# Changing a minibinder against a Curtobacterium metalloprotease

The target is a metalloprotease from Curtobacterium, and the sequence used here may be a single domain of it.

Target sequence: MHIVVRRSGGLAGTSRGWRVDTESRDDPDAWYDLVGALPREEPVRRRRVVPDDFTWTVTVARTTVTIPGSQLDGPWAALVRRVRDEGDPD

Starting minibinder, 90 residues: SNISAEELLEELEKIAKAIQDGNPEQYADKLDLALILFHHKLKKGEVPSEIKDEIIKILEIIKEKFKNADPSYNEILERLEKIIEELKNQ

A model of the two together, with the target as the first chain:
Amino acid sequence: MHIVVRRSGGLAGTSRGWRVDTESRDDPDAWYDLVGALPREEPVRRRRVVPDDFTWTVTVARTTVTIPGSQLDGPWAALVRRVRDEGDPD
Amino acid sequence: SNISAEELLEELEKIAKAIQDGNPEQYADKLDLALILFHHKLKKGEVPSEIKDEIIKILEIIKEKFKNADPSYNEILERLEKIIEELKNQ
């Protein structure tokens, strides 16, 4: 499956992206484990305005979620970190 | 924690019930991710024999609802057909 992570906004207003094809990796099971650990519910909604926050978009197969940088935690943060560390620039 | 084959069956059953009452295309993204994760477990031999007949029945119900869906959903239909074939050939 394809995973695409994008970070936009912040003070500079820039956009960066990373991508992974889980079938092309040395240990595809670890990627499927990360995806399987994702919550079945939508991420926690923003409770307060954070000026110049980042916006993260995470696409897994056909599903895209949008997460404010100040609220990126738990299993979503773990997936994002792995895609940034091991993925290709997009 | 990793999602089990039994948990994926429960999710697929919920989707099958929702599709019977509504538009199948509304559930396409959620369905596709569940099928991707399930197919991976099937390839690893992590699907208990005890639930295979129930899974086949649920996937056939879902497949029938997608048979006449927009061609943009053909990948989902193809994945359904492949998983059902693999389950029957075990």

The site on the target includes helical residues (D29, Y32, D33, V35, G36 and A37), strand residues (V60 and T63) and loop residues (M1, R40, E41, A61 and R62). All structures and binding effects described here are computed rather than measured.

Each variant is made from the working design, the best so far, and compared with it. At first this is the starting minibinder, which has no reliably predicted position on the target.

## E81K

E81K reverses a charge in binder helix 4 and leaves predicted affinity about the same. The new lysine makes no consistent contact with the target, and the change is not kept.

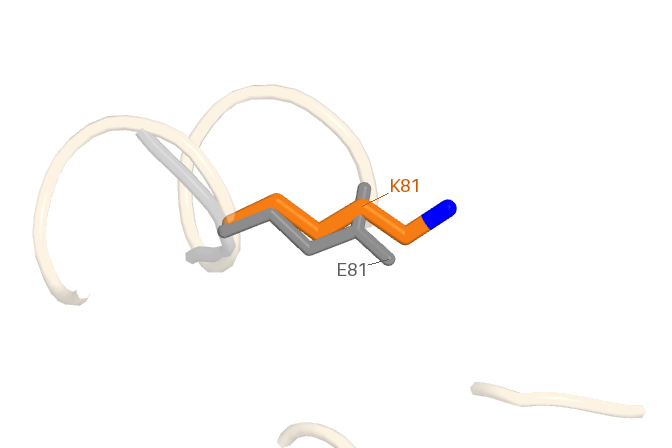
E81K, with the old side chain gray and the new one orange; target residues, blue in close-ups, are too distant to appear. In every panel, a dashed line is a polar contact in that particular model; the description keeps to bonds found in a majority of the models.

## S1Q

S1Q lengthens the binder's first side chain and is predicted to be harmless, but no help. The binder's placement is uncertain with either residue, and serine stays.

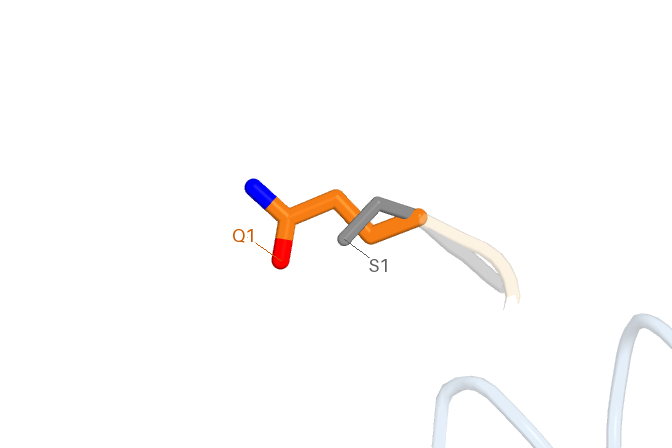
S1Q, with no target residue near enough to draw.

## D29Q

D29Q, in binder helix 2, comes out behind in the prediction. It removes a negative charge, but neither version docks reliably, so contacts cannot explain the loss. Aspartate stays.

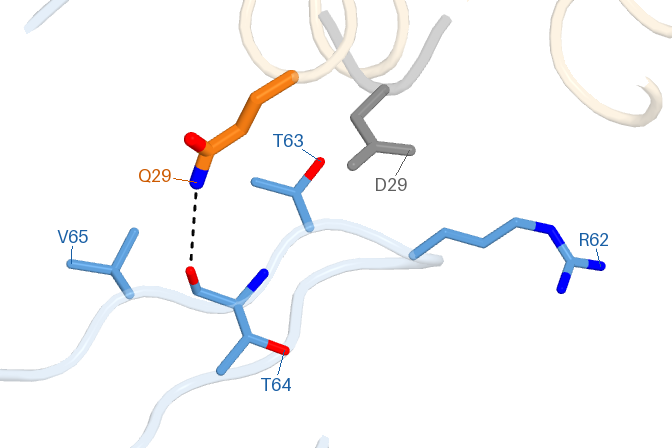
Binder D29Q with target R62, T63, T64 and V65.

## I55T

With I55T in binder helix 3, predicted affinity is essentially unchanged. The smaller, more polar threonine does not consistently reach the target and is not adopted.

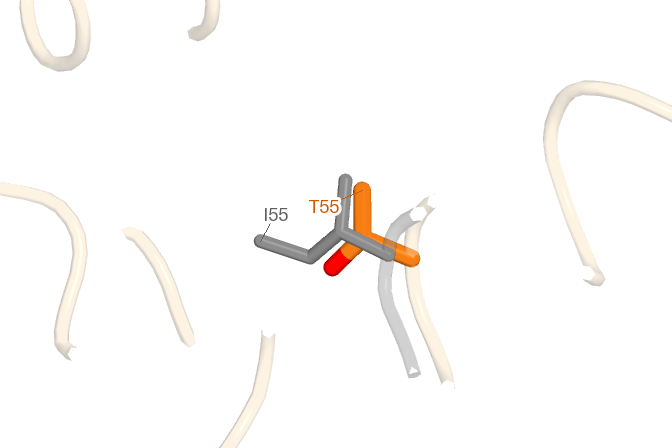
I55T, with no target residue in drawing range.

## L37N

L37N, in binder helix 2, is predicted to be harmful and is dropped. Trading leucine for a polar amide may cost hydrophobic surface or helix stability, though neither version gives a dependable complex to inspect.

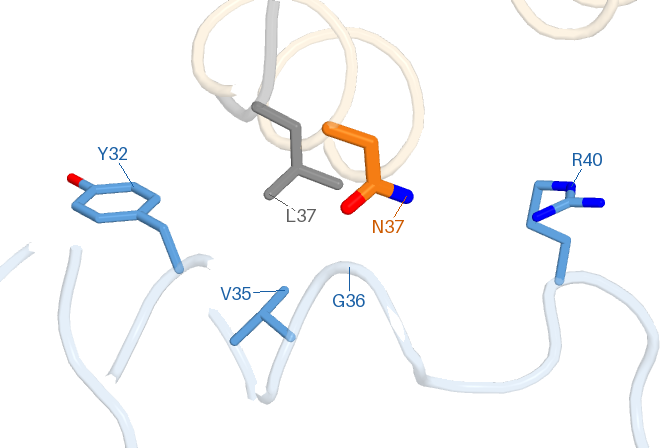
L37N with target Y32, V35, G36 and R40.

## N2S, I3P and E81K

Together, N2S, I3P and E81K come out about level in the prediction. The binder's N-terminal loop, previously unplaced, now lies by the target helix: S2 grazes target Y32, D33 and G36, and P3 rests against G36. Binder K81 again has no lasting partner. None of these changes is carried forward from this variant.

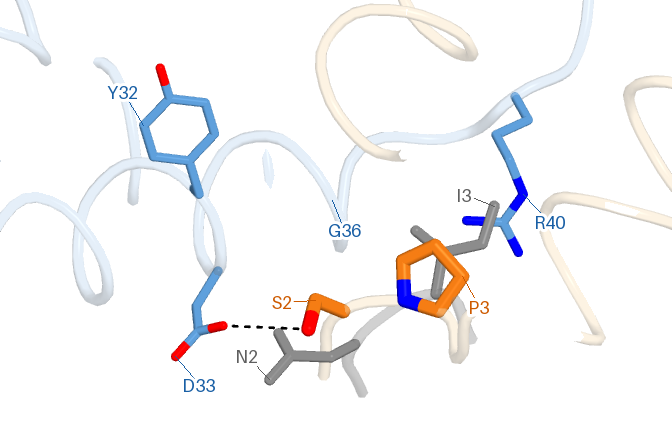
N2S and I3P with target Y32, D33, G36 and R40.

## L42V

L42V shortens a hydrophobic side chain in binder helix 2 and is neutral in the prediction. Docking remains unresolved, and leucine stays.

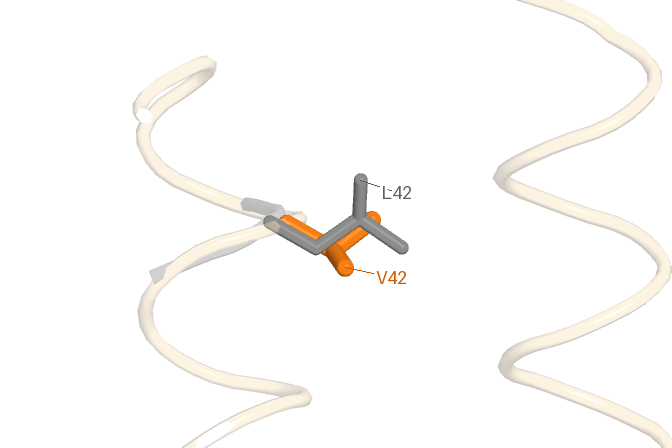
L42V, with no target residue close enough to show.

## N2S, I3V and L12F

Predicted affinity is higher with N2S, I3V and L12F, and this variant becomes the working design. Where placement was uncertain, binder S2 now lies against target D33, while V3 rests on target G36 and forms a backbone-to-backbone hydrogen bond with it. Glycine has no side chain, which plausibly permits this close approach.

F12, in binder helix 1, makes no persistent target contact but could affect the binder's fold. Because the changes arrive together, none can take the credit alone.

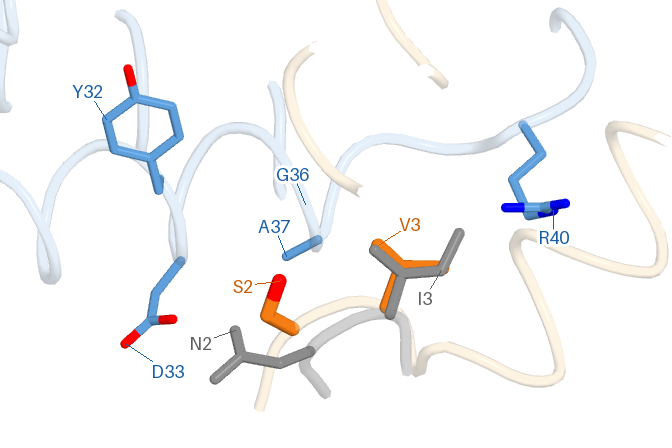
I3V and N2S with target Y32, D33, G36, A37 and R40.

## I36T

I36T, in binder helix 2, comes out far behind in the prediction and is dropped. Isoleucine sits against target M1, whereas the threonine variant cannot be placed reliably. A smaller, polar side chain is probably a poor partner for the hydrophobic methionine.

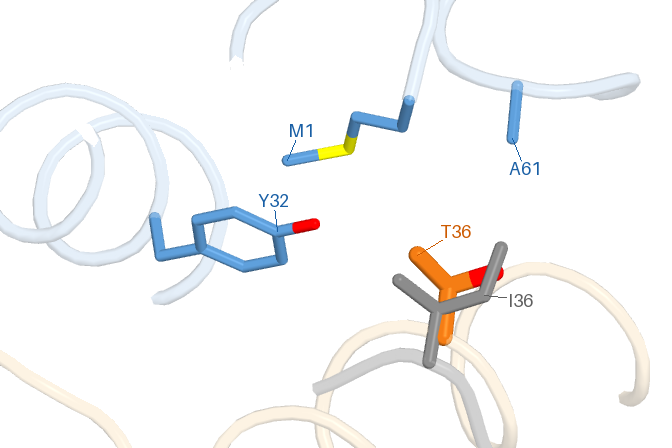
I36T with target M1, Y32 and A61.

## V3A, E11A and I76F

With V3A, E11A and I76F, predicted affinity is much lower. In the working design, V3 meets target G36, E11 in helix 1 forms a salt bridge with target R40, and I76 in helix 4 leans on target R62. The variant has no dependable docked position. Reduced packing, lost charge or aromatic crowding could each contribute, and all three changes are discarded.

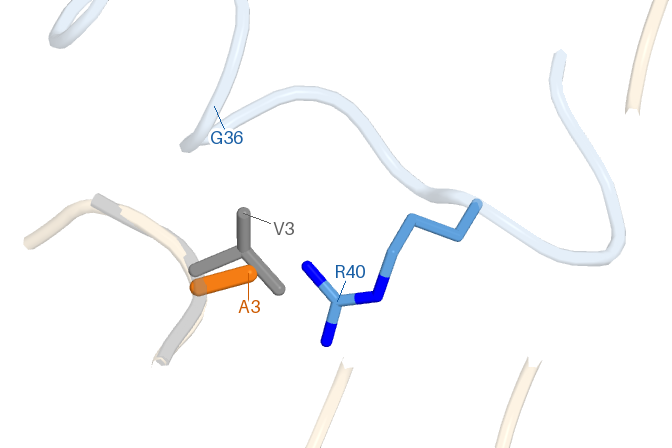
V3A with target G36 and R40.

## V3M

V3M alone is predicted to be harmful. Valine's close contact and backbone hydrogen bond with target G36 give way to an uncertain placement. Methionine has the same backbone groups, so the compact, branched valine may be better at positioning the loop. Valine stays.

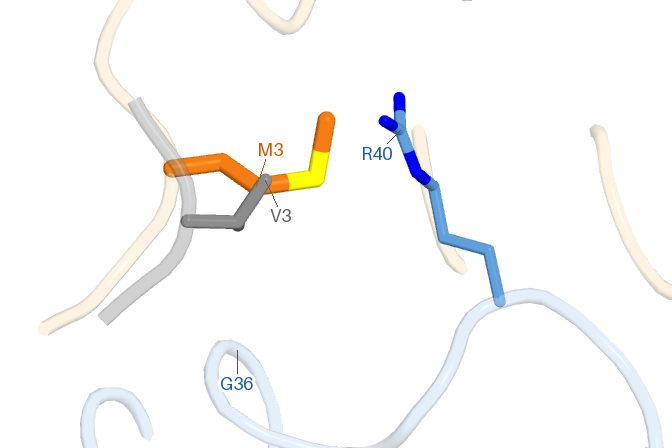
V3M with target G36 and R40.

## L8E

L8E, in binder helix 1, leaves predicted affinity about where it was. Leucine has no regular target partner, while glutamate forms a salt bridge with target R40, and binder Y73 gains contact with target R62. The cost of desolvating a charge or losing leucine's internal packing may offset these gains. The change is not kept.

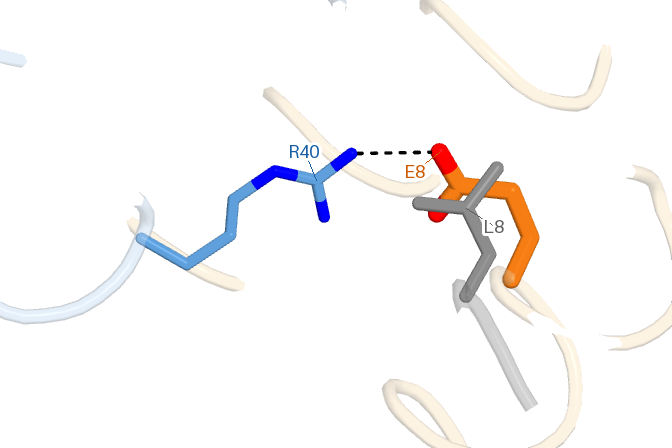
L8E with target R40.

## H40L

H40L, in binder helix 2, is predicted to be very harmful and is rejected. Histidine hydrogen-bonds to target D29 and lies against target Y32; with leucine, the complex is no longer well defined. Leucine's side chain cannot hydrogen-bond, which suggests that a polar ring suits this spot better than hydrophobic bulk.

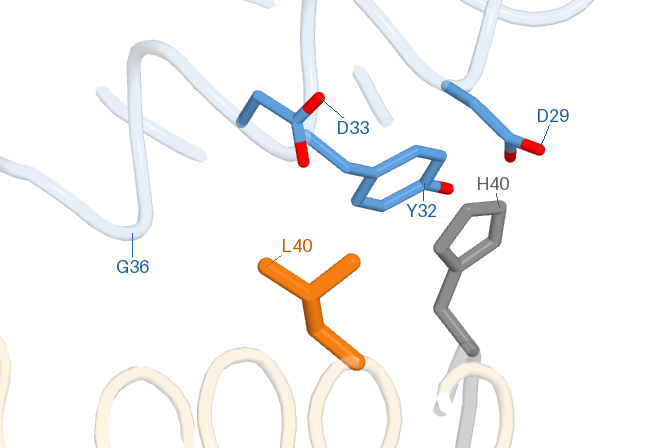
H40L with target D29, Y32, D33 and G36.

## I58V

I58V, in binder helix 3, comes out ahead in the prediction and joins the working design. Neither residue maintains contact with the target. Elsewhere, binder D29 gains a backbone hydrogen bond to target T63, and binder Y73 settles against target R62. The smaller side chain may let the helices adjust, an indirect effect at most.

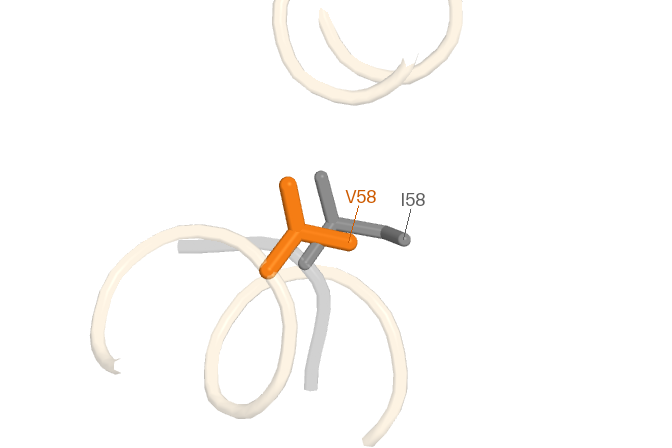
I58V, with no target residue near enough to appear.

## S2K

Predicted affinity is lower with S2K in the binder's N-terminal loop. Lysine touches target D33 as serine does, and binder L33 gains contact with target V35. However, the hydrogen bonds from binder V3 to target G36 and from binder D29 to target T63 disappear. The long side chain may displace the binder despite its complementary charge. Serine stays.

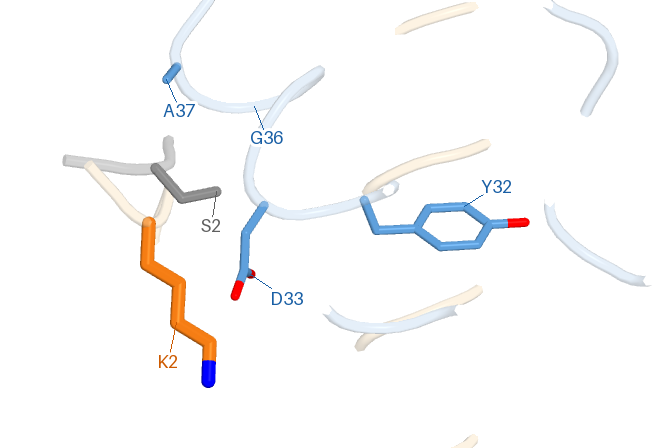
S2K with target Y32, D33, G36 and A37.

## I36Y

I36Y, in binder helix 2, comes out behind in the prediction and is dropped. Tyrosine retains the contact with target M1 and also reaches A61, while binder H40 gains packing against target D29. These additions do not explain the loss. Taken with I36T, the result suggests a preference for a medium-sized, nonpolar side chain.

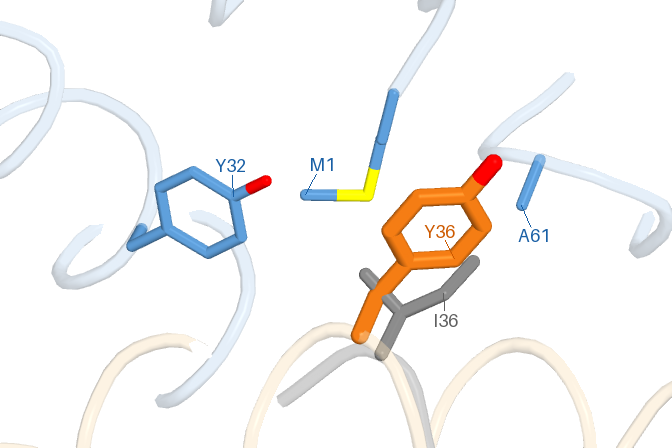
I36Y with target M1, Y32 and A61.

## E10K

With E10K in binder helix 1, predicted affinity is much higher, and the change enters the working design. Neither glutamate nor lysine consistently touches the target, so direct contacts do not account for the gain. One possibility is that lysine eases repulsion within this glutamate-rich helix.

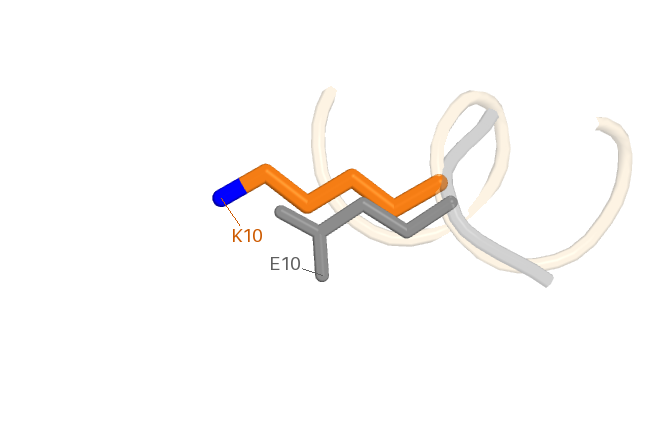
E10K, with no target residue within drawing distance.

## R79K

R79K, in binder helix 4, is predicted to be harmful although it preserves the charge. Neither residue has a stable target partner, but binder S2 loses contact with target G36 and binder Y73 with target R62. Arginine may support the interface indirectly, and it stays.

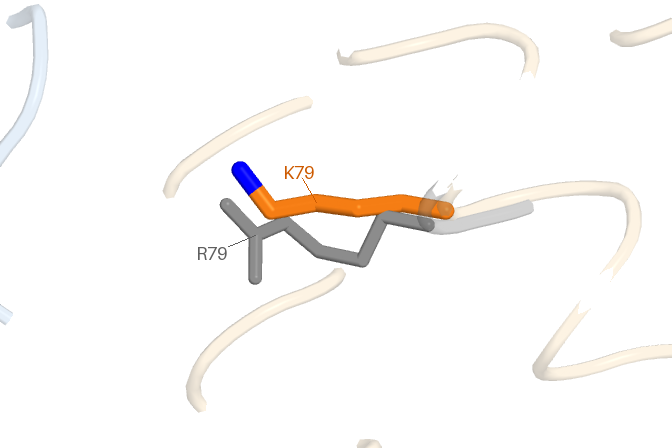
R79K, with no target residue close enough to draw.

## The resulting design

The best design carries N2S, I3V, E10K, L12F and I58V. It comes out far ahead of the start in the prediction and has a confidently modelled interface.

Final sequence: SSVSAEELLKEFEKIAKAIQDGNPEQYADKLDLALILFHHKLKKGEVPSEIKDEIIKVLEIIKEKFKNADPSYNEILERLEKIIEELKNQ

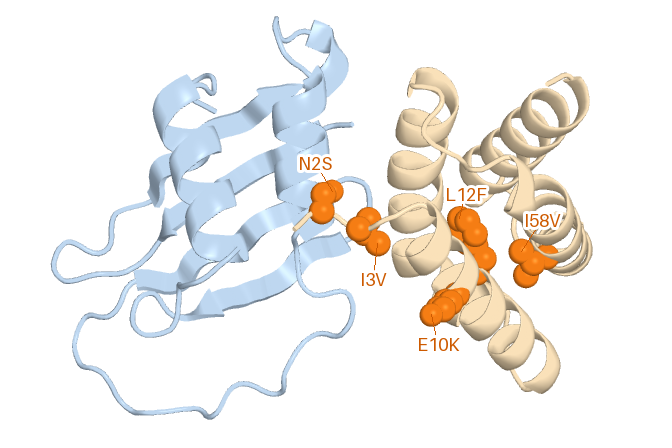
The final complex, with the target pale blue, the binder pale orange and side chains that differ from the start as orange spheres.

## What this target wants from a binder

The predictions favor a binder whose helix 2 offers a hydrophobic center with polar flanks. Binder I36 meets target M1, and L37 covers target V35 and G36; medium aliphatic side chains appear to suit both. On one flank, binder H40 hydrogen-bonds to target D29 and touches Y32, while binder K44 forms a salt bridge with that same aspartate. On the other, binder D29 and K30 pair with target R62 and E41, respectively, and binder D32, Y73 and I76 gather against R62. The roles of K30, D32, K44, Y73 and I76 rest on modelled contacts, since no variant isolates them.

In the N-terminal loop, the predictions favor a small serine at position 2 and valine at position 3, with the backbone hydrogen-bonded to target G36. Outside the direct contacts, they favor binder K10, V58 and R79.

They disfavor lysine at binder position 2, methionine at 3, a neutral glutamine at 29, threonine or tyrosine at 36, asparagine at 37 and leucine at 40. As L8E and I36Y show, added contacts alone do not ensure higher predicted affinity.